Shaping a nanobody against the ATP synthase epsilon chain

The target was the epsilon chain of ATP synthase from Candidatus Pelagibacterales, a small subunit of the enzyme that makes ATP. The site lay mostly on beta strands, where hydrophobic side chains sat among charged ones.

Target sequence: MEENFNIEIISPEKVIFSNKTKIVKIPSYEGDMSLLKDHISIIAFLRPGIVKVSDEEGSFQEFFVQDGIAEFFNNTLILLSSSIESKKDLSKEFLENLSQVTKDKLQEENITDEERYTLNHKLDAIKEINI

Starting nanobody, 114 residues: QVQLVESGGGLVQVGGSLRLSCVVSGSVSNIKLYGWYRQAPGKRREMVADILAIGATAYAGSVKGRFTISRDNAKKTSYLQMNNVKPEDTGVYYCRLLYNGLYWGQGTQVTVSS

Computed backbone of the complex, before any changes:
Amino acid sequence: MEENFNIEIISPEKVIFSNKTKIVKIPSYEGDMSLLKDHISIIAFLRPGIVKVSDEEGSFQEFFVQDGIAEFFNNTLILLSSSIESKKDLSKEFLENLSQVTKDKLQEENITDEERYTLNHKLDAIKEINI
Amino acid sequence: QVQLVESGGGLVQVGGSLRLSCVVSGSVSNIKLYGWYRQAPGKRREMVADILAIGATAYAGSVKGRFTISRDNAKKTSYLQMNNVKPEDTGVYYCRLLYNGLYWGQGTQVTVSS
Repeated sequence: MEENFNIEIISPEKVIFSNKTKIVKIPSYEGDMSLLKDHISIIAFLRPGIVKVSDEEGSFQEFFVQDGIAEFFNNTLILLSSSIESKKDLSKEFLENLSQVTKDKLQEENITDEERYTLNHKLDAIKEINI
Repeated sequence: QVQLVESGGGLVQVGGSLRLSCVVSGSVSNIKLYGWYRQAPGKRREMVADILAIGATAYAGSVKGRFTISRDNAKKTSYLQMNNVKPEDTGVYYCRLLYNGLYWGQGTQVTVSS
């Protein structure tokens, strides 16, 4: 009895990840959510955070995301993002630079509350993925 | 067996409009995603627009507000409506789809002339 559904993580040029899974956790702007087989159809916008995909051994494979769209439909979760990377492909240099750019943007005088929310979540994700 | 045929490319004046079509043939159902990508000479292929099964869309920043992607599931067709075109929109436009894998068309040339 398989409680699996399909996940596909897609960048502009290729499929980054494609597998069957039992649970995917996504960082949605409306809050973090877990997706399992037979979940209702949804469209969600991804905030900066960590996508977690369960593996067969009960651990999670992690992906750092800065933006994107998630669509769950017909037992398939599609994550579409131009700014998603597997944890294993990230470098400390990249994350340190991203952190600095993000902190600089938070200092700008005309940022909106929504921009501040997004930038703060990006800093949180940078801290979480490296720990 | 899955084939994508783009059409509608050609020469268009700056500020003009053009509509691209991508028709999918073969025994294909439940297409998860259509996308349009473009490649200018000497540059890497870049995303233009994607549309998912129940209507979520994503656009490159450079085309947002000017281009519109749509899909007609009964005809297994995606459209890219290009309005207010600019010289930087010149390139080969490729349709892609996600079904049981990613499939690409052969491309259609769009040339924006002043």

Numbering is sequential along each chain and follows no antibody scheme. The site included target Ile10, Val15, Ile43, Phe73, Ile78 and Leu80, the acidic Glu8 and Glu71, and a loop at Pro12 and Glu13. The nanobody met it with its binding loops, CDR1, CDR2 and CDR3, and part of its framework.

All structures and outcomes here came from computation, and none from experiment. Each design was made from, and compared with, the best one so far, called the baseline.

The predicted outcome for L102N, set against the starting baseline, was a loss. In CDR3, binder Leu102 had rested against target Lys14 and Val15, whereas the asparagine design could not be placed reliably. A polar amide is probably a poor partner for valine and the hydrocarbon stem of lysine.

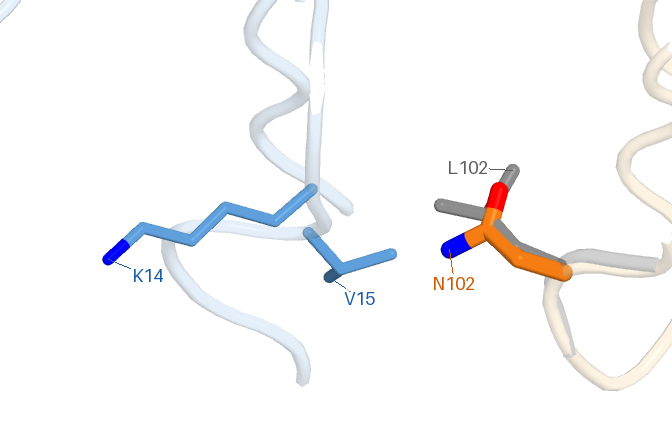
L102N overlaid on the baseline pose near target Lys14 and Val15, with the old side chain in gray, the new one in orange and target residues in blue. Only one of the repeated predictions is pictured each time, with dashes for its possible hydrogen bonds; the text follows the consensus of the predictions, so the two can differ.

In the model, R96G appeared to leave the nanobody worse at binding. Its CDR3 Arg96 had made a hydrogen bond to the backbone of target Ser11, and with glycine no dependable pose emerged. Removing the side chain rules out that bond and may also have loosened the loop.

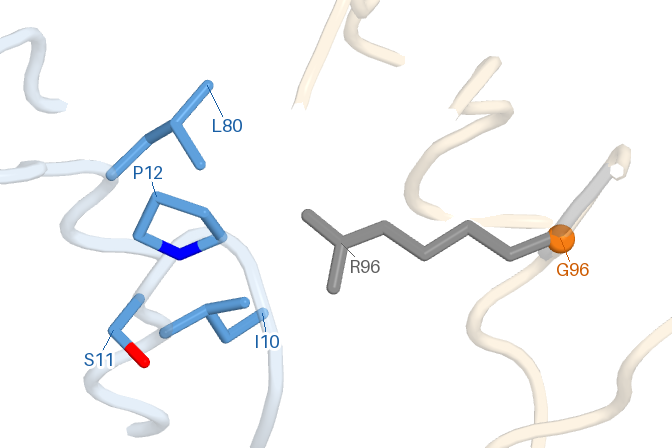
R96G overlaid on the baseline pose, with target Ile10, Ser11, Pro12 and Leu80.

What L52R did to the binder was lower its predicted affinity. Leu52 in CDR2 had packed against target Glu71 and Ile78. Arginine might seem a natural partner for the glutamate, but the complex became uncertain, perhaps because a long, charged side chain did not suit the hydrophobic surface alongside.

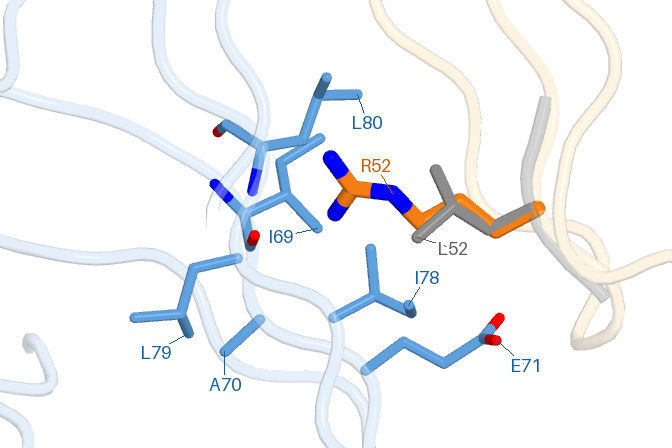
L52R on the baseline pose, with target residues including Glu71, Ile78 and Leu80.

The computed affinity with K32V trailed that of the baseline. Binder Lys32, in CDR1, had formed a salt bridge with target Glu8 and leaned on Thr76. Valine has neither the charge nor the reach for that pairing, which may explain why its design lacked a trustworthy pose.

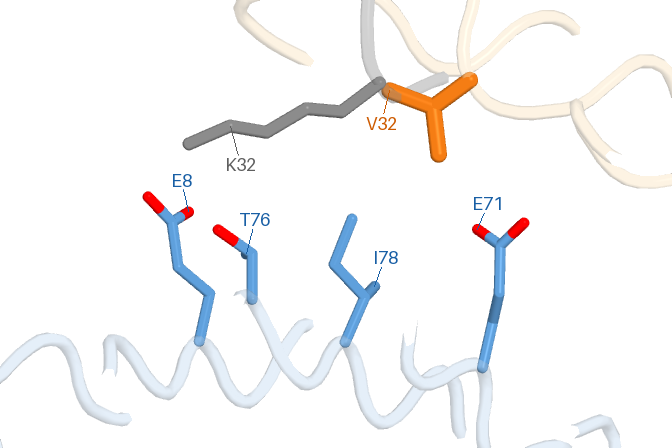
K32V beside target Glu8, Glu71, Thr76 and Ile78.

L102V versus the baseline came out weaker in the prediction. The packing of binder Leu102 on target Lys14 and Val15 gave way to an uncertain placement. Valine is hydrophobic but shorter than leucine, so greasiness alone seemed insufficient here.

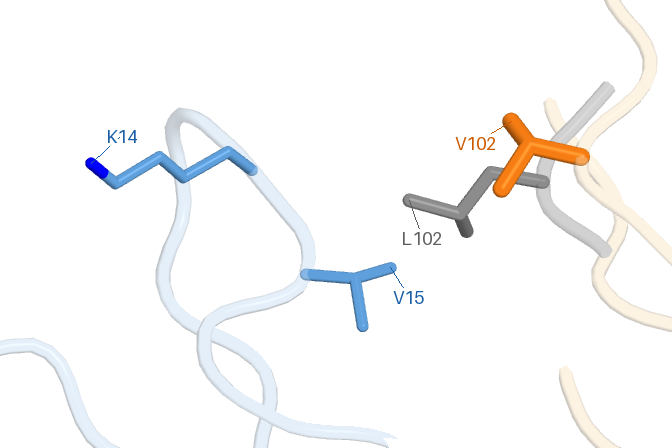
L102V beside target Lys14 and Val15.

Carrying I54D, the nanobody was predicted to bind worse than the baseline. Its CDR2 Ile54 had touched target Ile43, Glu71 and Phe73, with a backbone hydrogen bond to Glu71. Aspartate gave no clear binding mode, plausibly because it brought a negative charge to a hydrophobic patch next to another acid.

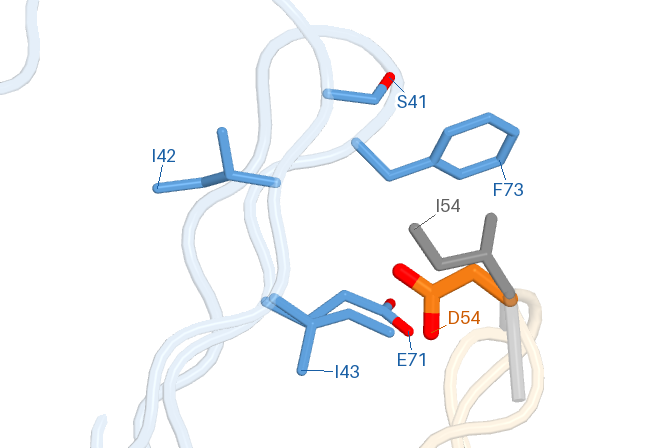
I54D overlaid on the baseline pose near target Ile43, Glu71 and Phe73.

For L102P, the modelled result relative to the baseline was a loss. Where binder Leu102 had covered target Lys14 and Val15, proline left no contacts that could be trusted. Its ring reaches less far and constrains the backbone, and either could have hurt CDR3.

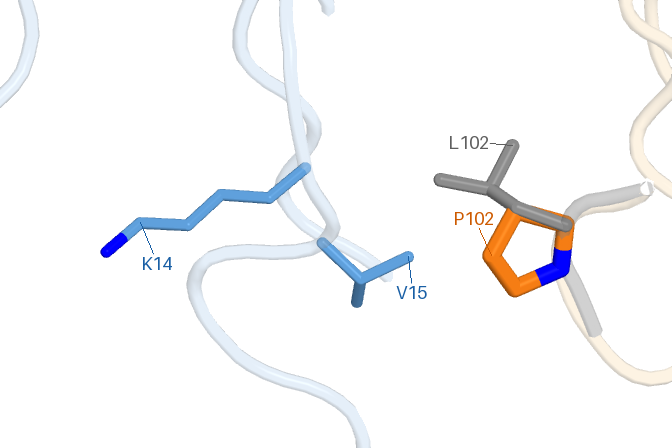
L102P on the baseline pose, with target Lys14 and Val15.

In the model, I54L appeared to make the nanobody far better at binding, and this design replaced the starting one as the baseline. Binder Leu54 met target Ile43, Glu71 and Phe73 as isoleucine had, and kept the backbone hydrogen bond to Glu71. The contacts therefore did not explain the gain. Leucine branches one carbon farther from the backbone, which may have let it fit the same patch more comfortably.

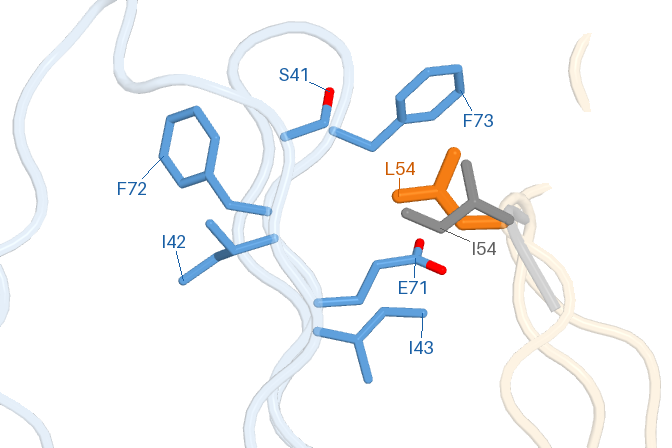
I54L among target residues including Ile43, Glu71 and Phe73.

The effect of A56G was to lower the expected affinity. Binder Ala56 in CDR2 had sat against target Ile43, while glycine only grazed Ile43 and Ile69. Binder Leu52 picked up packing on target Ile69, but this apparently did not make up for the missing methyl group or the added flexibility.

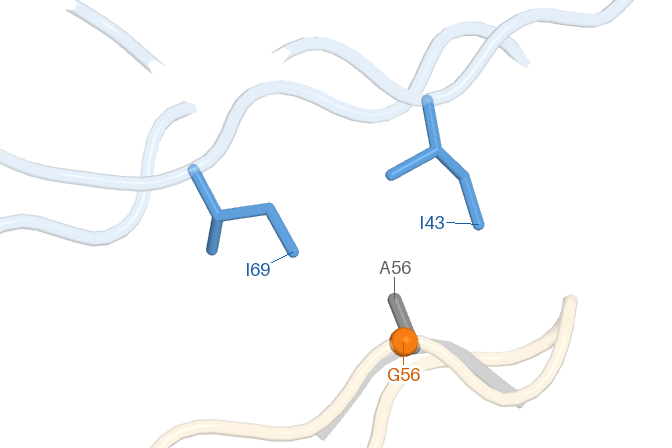
A56G beside target Ile43 and Ile69.

The predicted affinity conferred by L52E fell far below that of the baseline. Binder Leu52 had by now been lying against target Glu71, Ile78 and Leu80, and the glutamate design had no convincing pose. Repulsion from Glu71 and the cost of burying a charge were both likely contributors.

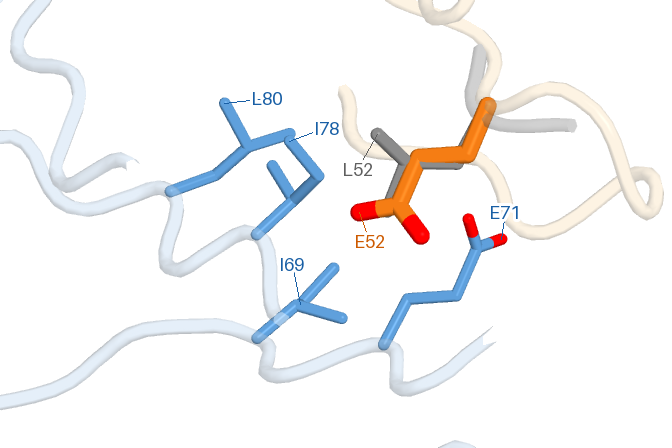
L52E overlaid on the baseline pose, with target Ile69, Glu71, Ile78 and Leu80.

Against the baseline, L54V was computed to be far weaker. Binder Leu54 had packed on target Ile43, Glu71 and Phe73, but with valine the arrangement was in doubt. Valine is smaller and, like isoleucine, branches right next to the backbone, suggesting that both reach and shape mattered.

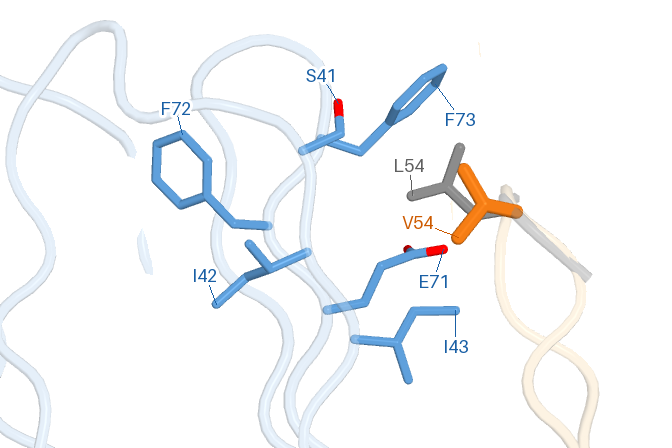
L54V near target Ile43, Glu71 and Phe73.

With L33I, the nanobody was expected to bind better than the baseline, and the substitution was carried forward alongside I54L. In CDR1, Leu33 had packed on target Leu80, whereas isoleucine only brushed Ile78 and Leu80. The backbone of target Pro12 gained a hydrogen bond from binder Arg96 and lost the one from binder Tyr37, while binder Leu52 came away from target Ile78. These mixed changes offered no clear reason for the improvement, though they hinted at a small resettling of the interface.

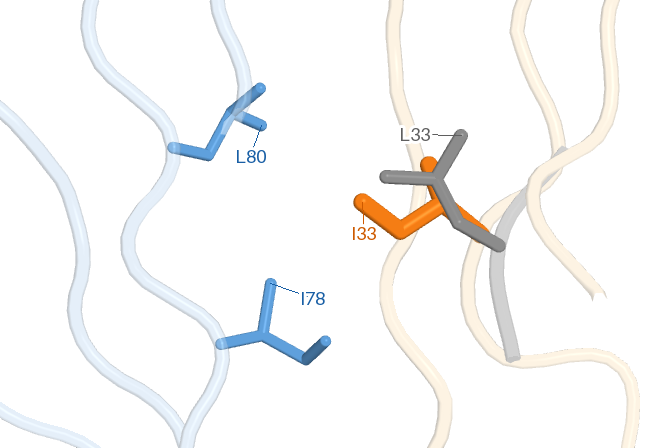
L33I beside target Ile78 and Leu80.

The predicted outcome for L52K, compared with this new baseline, was a large loss. Binder Leu52 had still been touching target Glu71, yet lysine produced no reliable complex despite its complementary charge. With arginine and glutamate also faring poorly, the position seemed to reject charge of either sign.

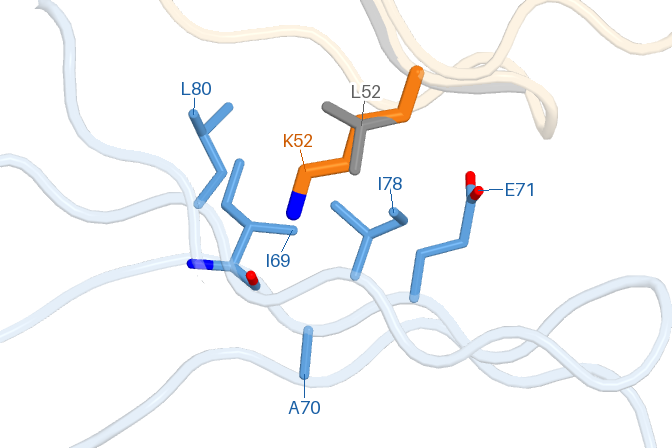
L52K on the baseline pose near target Ile69, Glu71, Ile78 and Leu80.

As modelled, L54T left the nanobody far worse at binding. Its Leu54 had packed on target Ile43, Glu71 and Phe73, and the threonine design could not be positioned with any certainty. Threonine has roughly the short, branched shape of valine, with a hydroxyl replacing a methyl, so it probably covered this largely hydrophobic patch poorly.

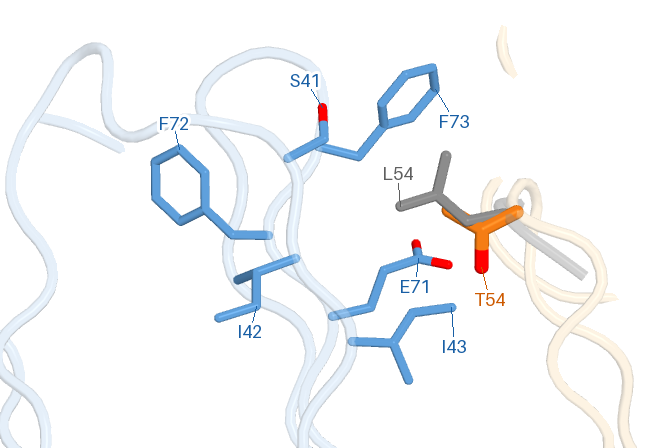
L54T overlaid on the baseline pose near target Ile43, Glu71 and Phe73.

What L98Y did was raise the predicted affinity, and it joined I54L and L33I in the baseline. Leu98 in CDR3 had contacted target Ile10. Tyrosine kept that contact, extended over Glu8 and Val15, and made a hydrogen bond to Glu8. Elsewhere, binder Ile33 settled against target Ile10 and Ile78, and framework Arg45 formed a salt bridge with target Glu13. The broad ring plausibly helped by covering more of the strand surface.

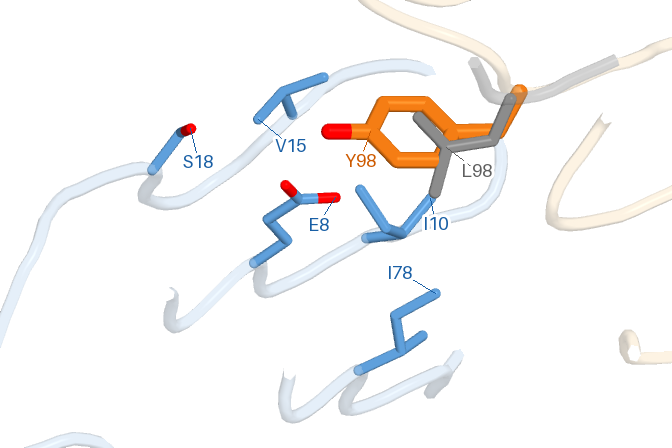
L98Y with target Glu8, Ile10, Val15, Ser18 and Ile78.

The computed affinity with Y98F about equalled that of the baseline, so tyrosine stayed. Phenylalanine lost the hydrogen bond to target Glu8, but still packed on Glu8, Ile10 and Val15 and also reached Ile78. The salt bridges from binder Lys32 to target Glu8 and from binder Arg45 to target Glu13 disappeared, as did the contact of binder Ile33 with target Ile10. That all this cost so little suggested that the ring mattered more than its hydroxyl.

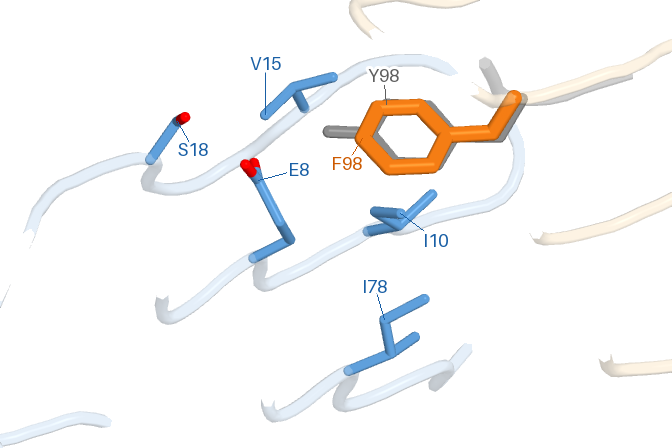
Y98F with target Glu8, Ile10, Val15, Ser18 and Ile78.

L102R versus the baseline was weaker in the prediction. Arginine traded the leucine's packing on target Lys14 and Val15 for hydrogen bonds to the backbone of Pro12 and Glu13. Target Pro12 also regained its hydrogen bond from binder Tyr37 and picked up packing from binder Met47. However, binder Ile33 left target Ile10, binder Arg45 lost its salt bridge to target Glu13, and binder Arg96 lost its bond to target Ser11. The new contacts apparently did not repay what was given up.

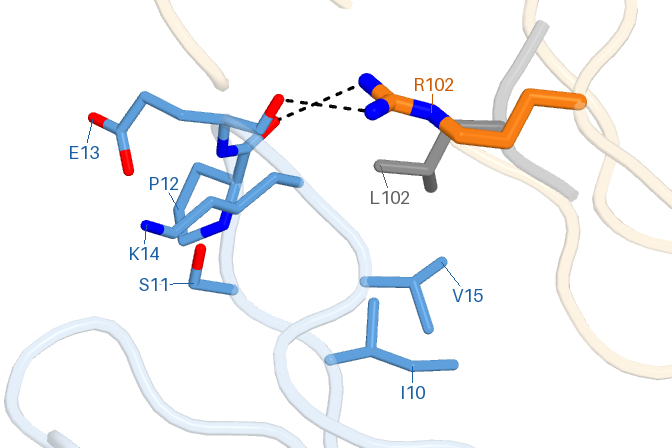
L102R beside the target stretch from Ile10 to Val15.

The best design overall was L33I/I54L/L98Y. It was predicted to bind far better than the starting nanobody, and its interface was modelled with confidence.

Final sequence: QVQLVESGGGLVQVGGSLRLSCVVSGSVSNIKIYGWYRQAPGKRREMVADILALGATAYAGSVKGRFTISRDNAKKTSYLQMNNVKPEDTGVYYCRLYYNGLYWGQGTQVTVSS

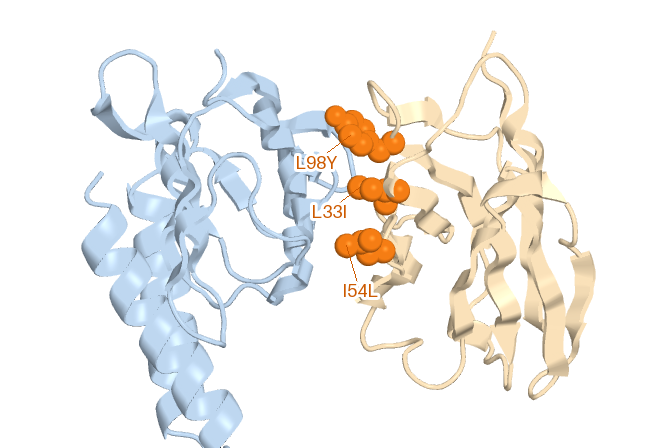
The whole final complex, with the target in pale blue, the binder in pale orange and the L33I/I54L/L98Y side chains as orange spheres.

Against this target, the predictions favored hydrophobic side chains of particular shapes. The largest gain came from leucine at binder position 54, against target Ile43, Glu71 and Phe73. Position 98 did best with an aromatic ring, tyrosine or phenylalanine, across target Glu8, Ile10 and Val15. Isoleucine was preferred to leucine at 33, where it ended up on target Ile10, Ile78 and Leu80. Leucine remained the best residue tried at 52, finally against target Ile69, Glu71 and Leu80, and at 102, against target Lys14 and Val15.

Around that packing, the predictions favored keeping binder Arg96 for the backbone of target Ser11 and Pro12, binder Ala56 against target Ile43, and binder Lys32 near target Glu8, although each was compared with only one alternative and the Lys32 salt bridge did not always seem essential. They argued against charge at binder position 52, short or polar side chains at 54, glycine at 56 or 96, and shorter, polar or charged replacements at 102. Even beside an acidic target residue, a well-fitting leucine was favored over an opposite charge.